# Nanobody mutations against an acyl carrier protein

The target was the acyl carrier protein of the *Burkholderia cepacia* complex.

Target sequence: MNRKQIIFDVVRQVSSESTHTDTHVRIAPESLLYQDLGLDSLKMVEVFVELERKLGVTMDESLILDLTTFHDLLSAFGEN

Starting nanobody, numbered sequentially along the chain: QVQLVESGGGLVQPGGSLRLSCAASGFTISTGIMGWFRQDPGKEREFVAALSGKSSYRAYADSVKGRFTISRDNAKNTLYLQMNNPKPEDTAVYYCARDDGDTFNINSANYQYWGQGTQVTVSS

The predicted pose of the binder on its target:
């Protein structure tokens, strides 16, 4: 399975839960995780934990403080 | 000129320990991203561990978590990989690598500088 698609699907699922809408959230590399996708600190921890599980890595969760865009998240988890 | 020189490889018994060193020159190790990768012949390089310079964030492949520890000594400009309780599947050439960027990553394709590698062999 493509790492980028895994990351996209996890972010989409968590973002959709945060916005409480039936519409699909648009995700692009420039999308701001908090402002555009509704991923506050708690939601970002949920994203991080799920990605670590699916991708077989463990990362320092403090890294969340340095992630601003969807591109930053893709880079951190080794997008192919 | 950026250089990375690994040392400390060799033969180790299962359950023992080995410490790899990576002496860096041409940059300050407390900046950028430093990583350890490993490779068997004919296979792609596999991520082992990474350490960000500024914020000291760490990442490990789940296969080594709890057994290997990445660290650095800023005064010696040297990166370390402490390998505790090694297993035969840890046998590989280990590479030290550096990414000049500010964004933490574990993808070998994003690292610009590589050492020559040091062989670690875990006896069966």
């Amino acid at each position: 399975m493509n790492r980028k698609q895994i990351i996209f699907d996890v972010v989409r699922q968590v973002s959709s839960e945060s916005t409480h809408t039936d519409t699909h959230v648009r995700i692009a590399p420039e999308s701001l995780l908090y402002q555009d996708l509704g991923l506050d600190s708690l939601k970002m921890v949920e994203v991080f934990v799920e990605l670590e599980r699916k991708l077989g890595v463990t990362m320092d969760e403090s890294l969340i403080l340095d992630l601003t865009t969807f591109h930053d998240l893709l880079s951190a988890f080794g997008e192919n | 000129q950026v250089q990375l020189v690994e040392s400390g490889g060799g033969l180790v018994q299962p359950g023992g320990s080995l410490r790899l060193s990576c002496a860096a020159s041409g940059f300050t190790i407390s900046t950028g991203i430093m990583g350890w990768f490993r490779q068997d012949p004919g296979k792609e390089r596999e991520f082992v561990a990474a350490l960000s310079g500024k914020s000291s964030y760490r990442a490990y492949a789940d296969s080594v978590k709890g057994r290997f520890t990445i660290s650095r000594d800023n005064a010696k400009n040297t990166l370390y990989l402490q390998m505790n309780n090694p297993k035969p599947e840890d046998t590989a050439v280990y590479y030290c690598a550096r990414d000049d960027g500010d964004t933490f990553n574990i993808n070998s394709a994003n690292y610009q500088y590589w050492g020559q590698g040091t062989q670690v062999t875990v006896s069966s």

All structures and outcomes reported here were computed rather than measured, and remain plausible but untested predictions.

## CDR2 position 57 and the middle of CDR3

In round 1, Y57N+N107Y was predicted to be harmful relative to the starting nanobody, which served as the first template. It removed an aromatic ring from CDR2 and added one to CDR3. Neither design could be placed reliably on the target, so no contact explained the difference.

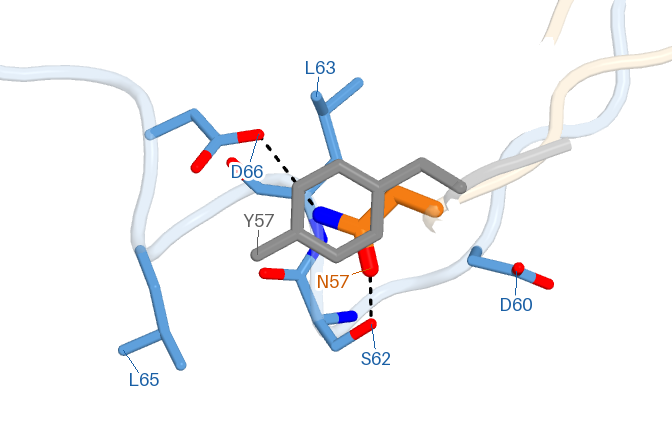
Y57N near target D60, S62 and L63, with the old side chain in gray, the new one in orange and target residues in blue. Here and below, any dashes link polar atoms that lie close in one sampled model; a bond that most other predictions lack is treated as absent in the text.

Round 2 tested Y57L alone, and computed binding went down. Exchanging the ring for a branched hydrophobic side chain left the binding mode unresolved.

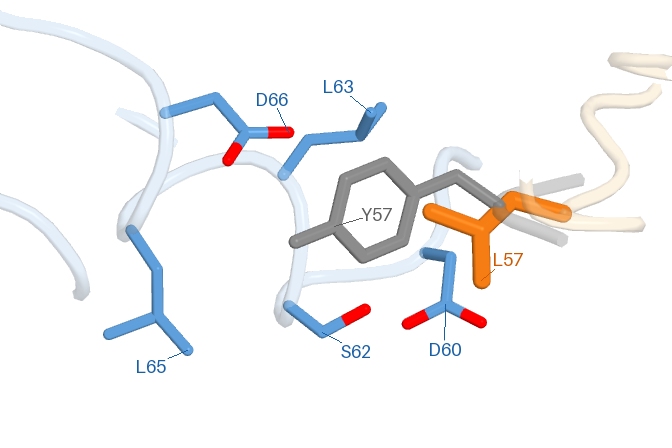
Y57L with target D60, S62 and L63.

The CDR3 mutations of round 3, F104D+N105L+I106F+N107H, were expected to hurt. They altered charge, size and polarity together, and with the placement still uncertain, none could be singled out.

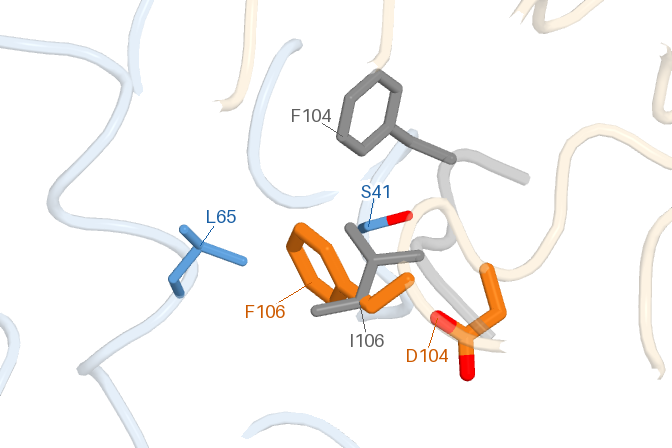
I106F and F104D near target S41 and L65, with the old binder overlaid on the new pose.

With Y57M+N105L in round 4, predicted affinity decreased. A nonpolar replacement in each loop produced no dependable complex, and the starting sequence remained the template.

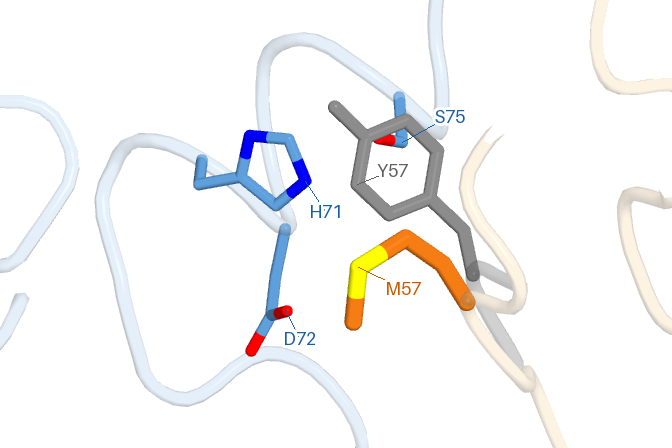
Y57M near target H71, D72 and S75, with the old binder overlaid on the new pose.

In round 5, Y57S was predicted to be helpful and became the template. The nanobody now adopted a defined position, in which its S57 hydrogen-bonded to target S62 and lay against target L63. Since tyrosine, leucine and the combinations containing asparagine or methionine had not achieved this, a small side chain probably let CDR2 settle against the target helix.

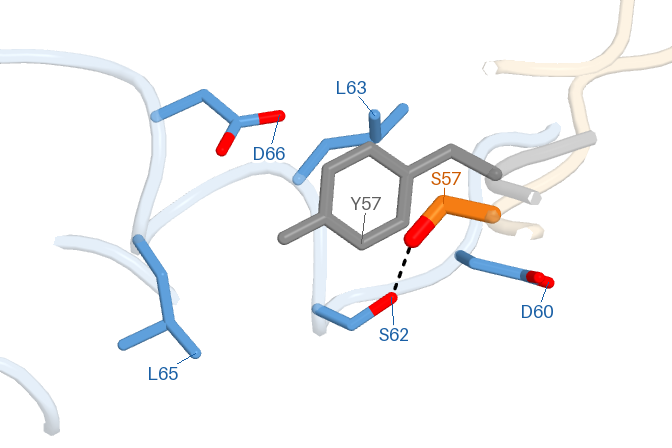
Y57S with target D60, S62 and L63.

## CDR2 position 55

S55R, in round 6, was expected to enhance affinity and was carried forward. The serine had only grazed target L63 and D66, whereas the arginine rested against target S62 and L65 and formed a salt bridge with D66. Binder K54 also gained a salt bridge to that aspartate. Arginine seemed to suit this patch because its long stem could cover the helix surface while its positive tip met the carboxylate.

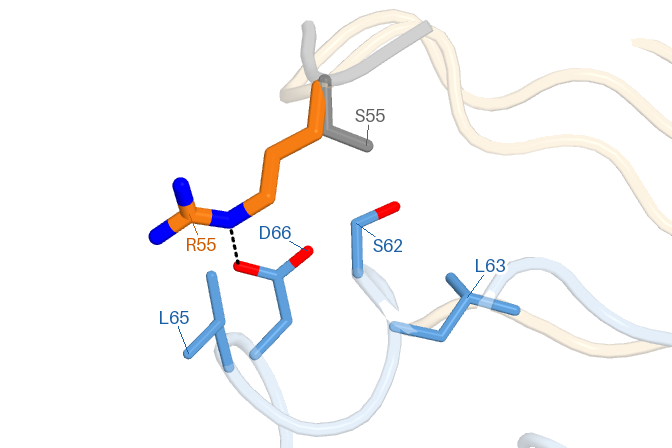
S55R with target S62, L63, L65 and D66.

## CDR3 and the target's C-terminal segment

Round 7 introduced N105T+N107V, and computed binding went up, so both mutations joined the template. Binder N105 had simply contacted target S75; threonine hydrogen-bonded to that residue's backbone and pressed against target A76. At binder position 107, valine gave up a hydrogen bond to the backbone of target G78, but stayed against it and added a nonpolar contact with target F77.

Elsewhere, binder I106 gained a main-chain hydrogen bond with target A76 while losing contact with target M59. Binder N110 bonded to the backbone of target S75, and framework residue F47 met target V57. The two β-branched residues may have reseated the loop, although their contributions could not be separated.

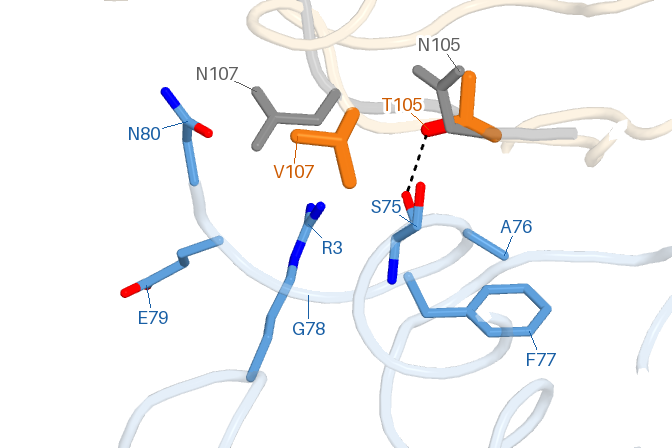
N105T and N107V with target S75, A76, F77 and G78.

A109S was predicted to be harmless in round 8, but offered no clear gain and was not adopted. The alanine had touched target N80, while the serine found no lasting partner, suggesting that this contact with the chain's end mattered little.

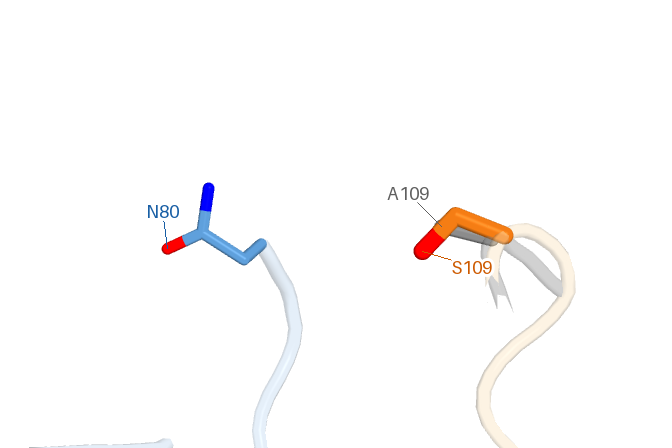
A109S with target N80.

In round 9, I106W was expected to reduce affinity sharply and was discarded. The isoleucine had sat against target F77, with its backbone bonded to that of target A76. With tryptophan the complex could no longer be modelled reliably, perhaps because the indole was too large for so close a fit.

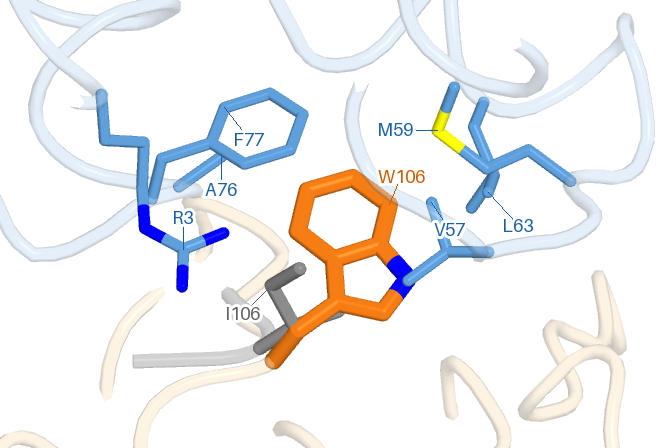
I106W with target V57, M59, L63, A76 and F77.

Round 10 combined I29V+D99A+A109S+Q112G, and predicted affinity increased, making this the new template. Binder position 29 in CDR1 and positions 99 and 112 in CDR3 had no persistent target contact before or after. This time S109 replaced the alanine's contact with a hydrogen bond to target N80, while binder K54 lost its salt bridge to target D66. Because A109S alone had been neutral, the gain probably depended on at least one other mutation, possibly through loop shape or the removal of negative charge near an acidic target.

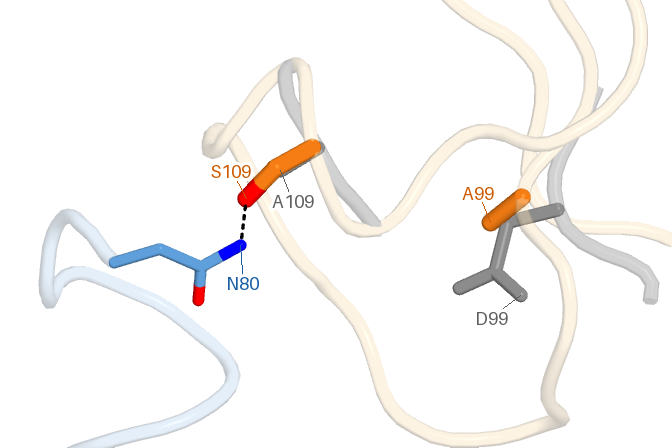
A109S and D99A with target N80.

After D102G in round 11, computed binding stayed about level and the template was kept. Neither residue engaged the target consistently. The hydrogen bond from binder S109 to target N80 disappeared, again suggesting that this edge of the interface contributed little.

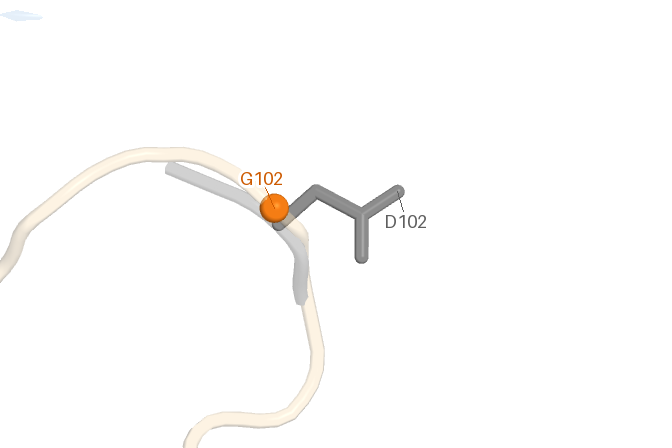
D102G, with no target residue near enough to be drawn.

## CDR2 along target residues 60–66

The reversion S57Y in round 12 was predicted to be very harmful and was rejected. Tyrosine contacted target D60, S62 and L63 but lacked the serine's hydrogen bond to S62. In CDR3, I106 gained contact with target V57, while T103 parted from target D72 and S109 lost its bond to target N80. These distant changes suggested that accommodating the ring shifted the whole nanobody.

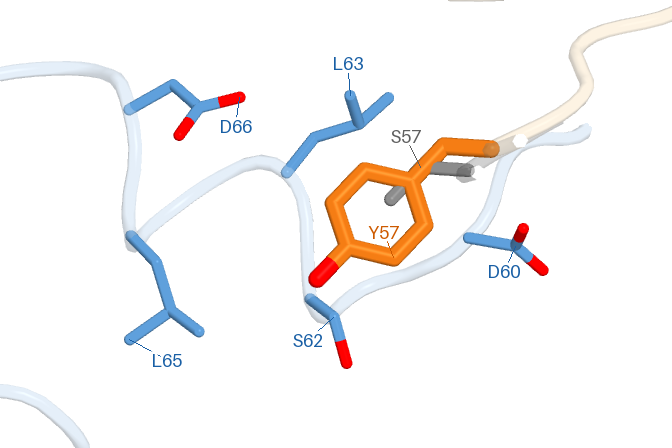
S57Y with target D60, S62 and L63.

Round 13 tested S57G, which was expected neither to help nor to hurt, and the template retained serine. Glycine only brushed target D60, S62 and L63. The hydrogen bond to S62 was gone, as was one from binder T105 to the backbone of target A76. Small size therefore appeared to matter more at position 57 than the hydroxyl did.

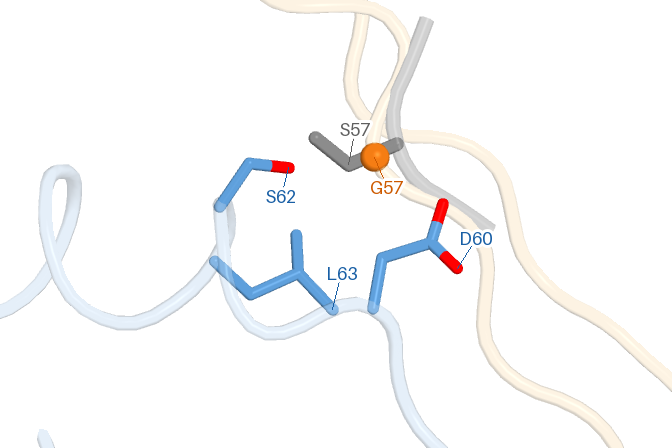
S57G with target D60, S62 and L63.

With R58N in round 14, predicted affinity decreased, so arginine stayed. Both residues hydrogen-bonded through their backbone to the main chain and side chain of target D60, and binder S57 even gained contact with that aspartate. The contacts thus did not explain the loss, though weaker long-range attraction to the acidic surface was a possible cause.

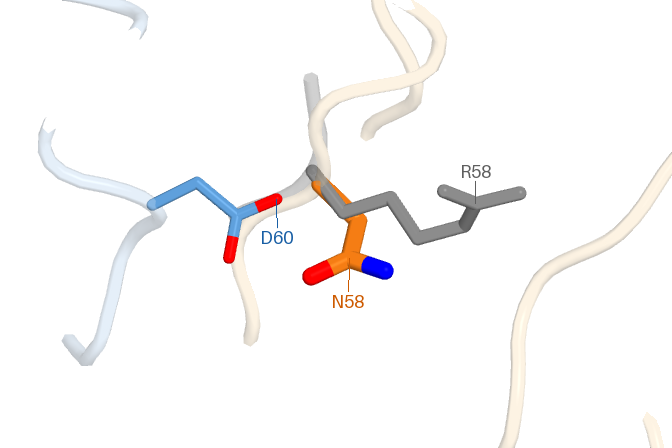
R58N with target D60.

## CDR2 and CDR3 at the target helices

In round 15, S52G+K54L+R55D+I106P sent computed binding steeply down and was dropped. In the template, S52 had lightly touched target L63 and D66, K54 had skimmed D66, and R55 had paired with D66 while leaning on target L65. Binder I106 had engaged target A76 and F77. The mutant had no reliable placement. Aspartate might have repelled target D66, and proline, which lacks an amide hydrogen, might have disrupted backbone pairing with target A76, but no single mutation could be blamed.

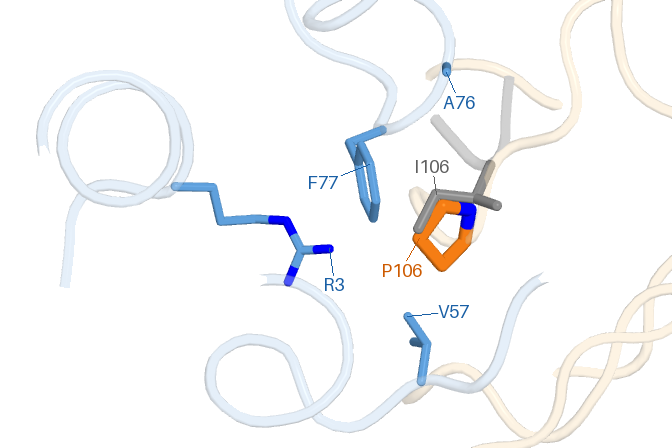
I106P with target R3, V57, A76 and F77.

R55M, in round 16, was expected to reduce affinity and was not kept. Methionine spread over target S62, L63, L65 and D66 but could not form the arginine's salt bridge. Binder K54 regained its own bridge to D66, and binder S57 reached target D60, without making up the difference. Positive charge at position 55 appeared to be worth more than broader packing.

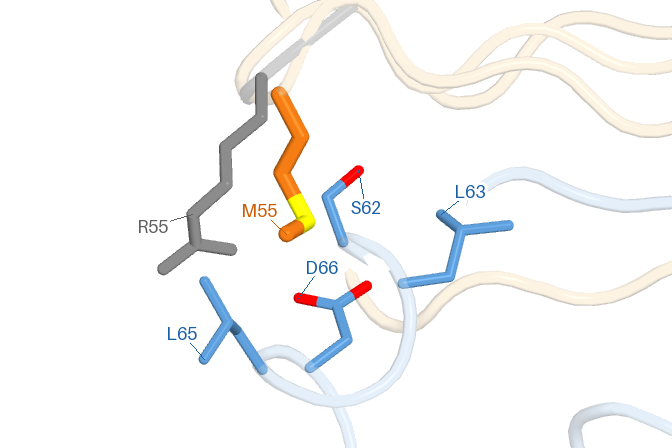
R55M with target S62, L63, L65 and D66.

Round 17 introduced T105E, which was predicted to be severely harmful, and the template stood. Threonine had nestled against target A76 and hydrogen-bonded to the backbone of target S75 and A76; with glutamate, the binding mode became uncertain. A longer, negatively charged side chain that cannot donate hydrogen bonds probably fitted poorly among the carbonyls at this helix end.

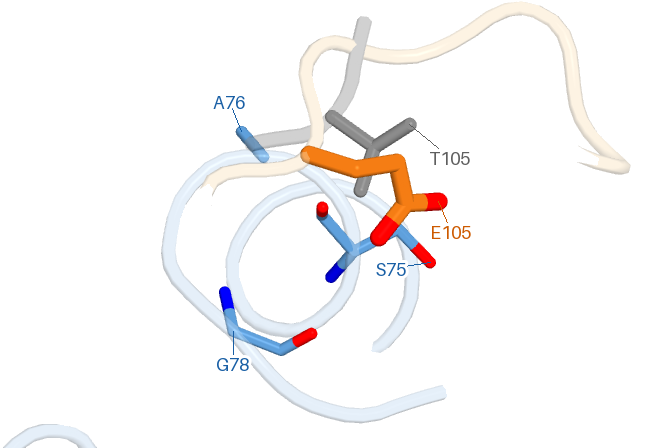
T105E with target S75, A76 and G78.

## The whole interface

The best design was the template from round 10, whose predicted affinity was far above that of the start. It carried I29V+S55R+Y57S+D99A+N105T+N107V+A109S+Q112G.

Final sequence: QVQLVESGGGLVQPGGSLRLSCAASGFTVSTGIMGWFRQDPGKEREFVAALSGKRSSRAYADSVKGRFTISRDNAKNTLYLQMNNPKPEDTAVYYCARADGDTFTIVSSNYGYWGQGTQVTVSS

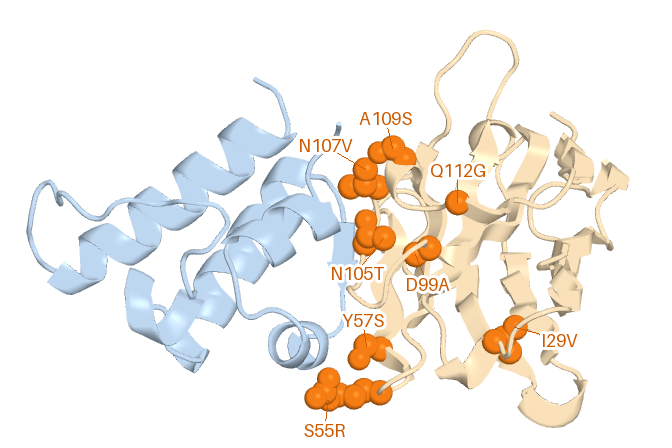
The final complex, with the target in pale blue, the binder in pale orange and side chains that differ from the start as orange spheres.

In CDR2, the predictions favored arginine at 55 to pair with target D66, a small residue (serine or glycine) at 57 beside target S62 and L63, and arginine over asparagine at 58. Binder R58 and framework residues Y60 and D62 formed a ladder of backbone hydrogen bonds with target D60, T58 and G56, respectively. Binder F47, A59 and K65 added packing along this stretch, although neither they nor Y60 and D62 were varied.

In CDR3, the favored arrangement placed threonine at 105 against the backbone of target S75 and A76, with hydrophobic F104, I106 and V107 gathered around target F77. Binder positions 102 and 109 tolerated the changes tried. The predictions disfavored bulk at 57, loss of the positive charge at 55 or 58, glutamate at 105 and tryptophan at 106.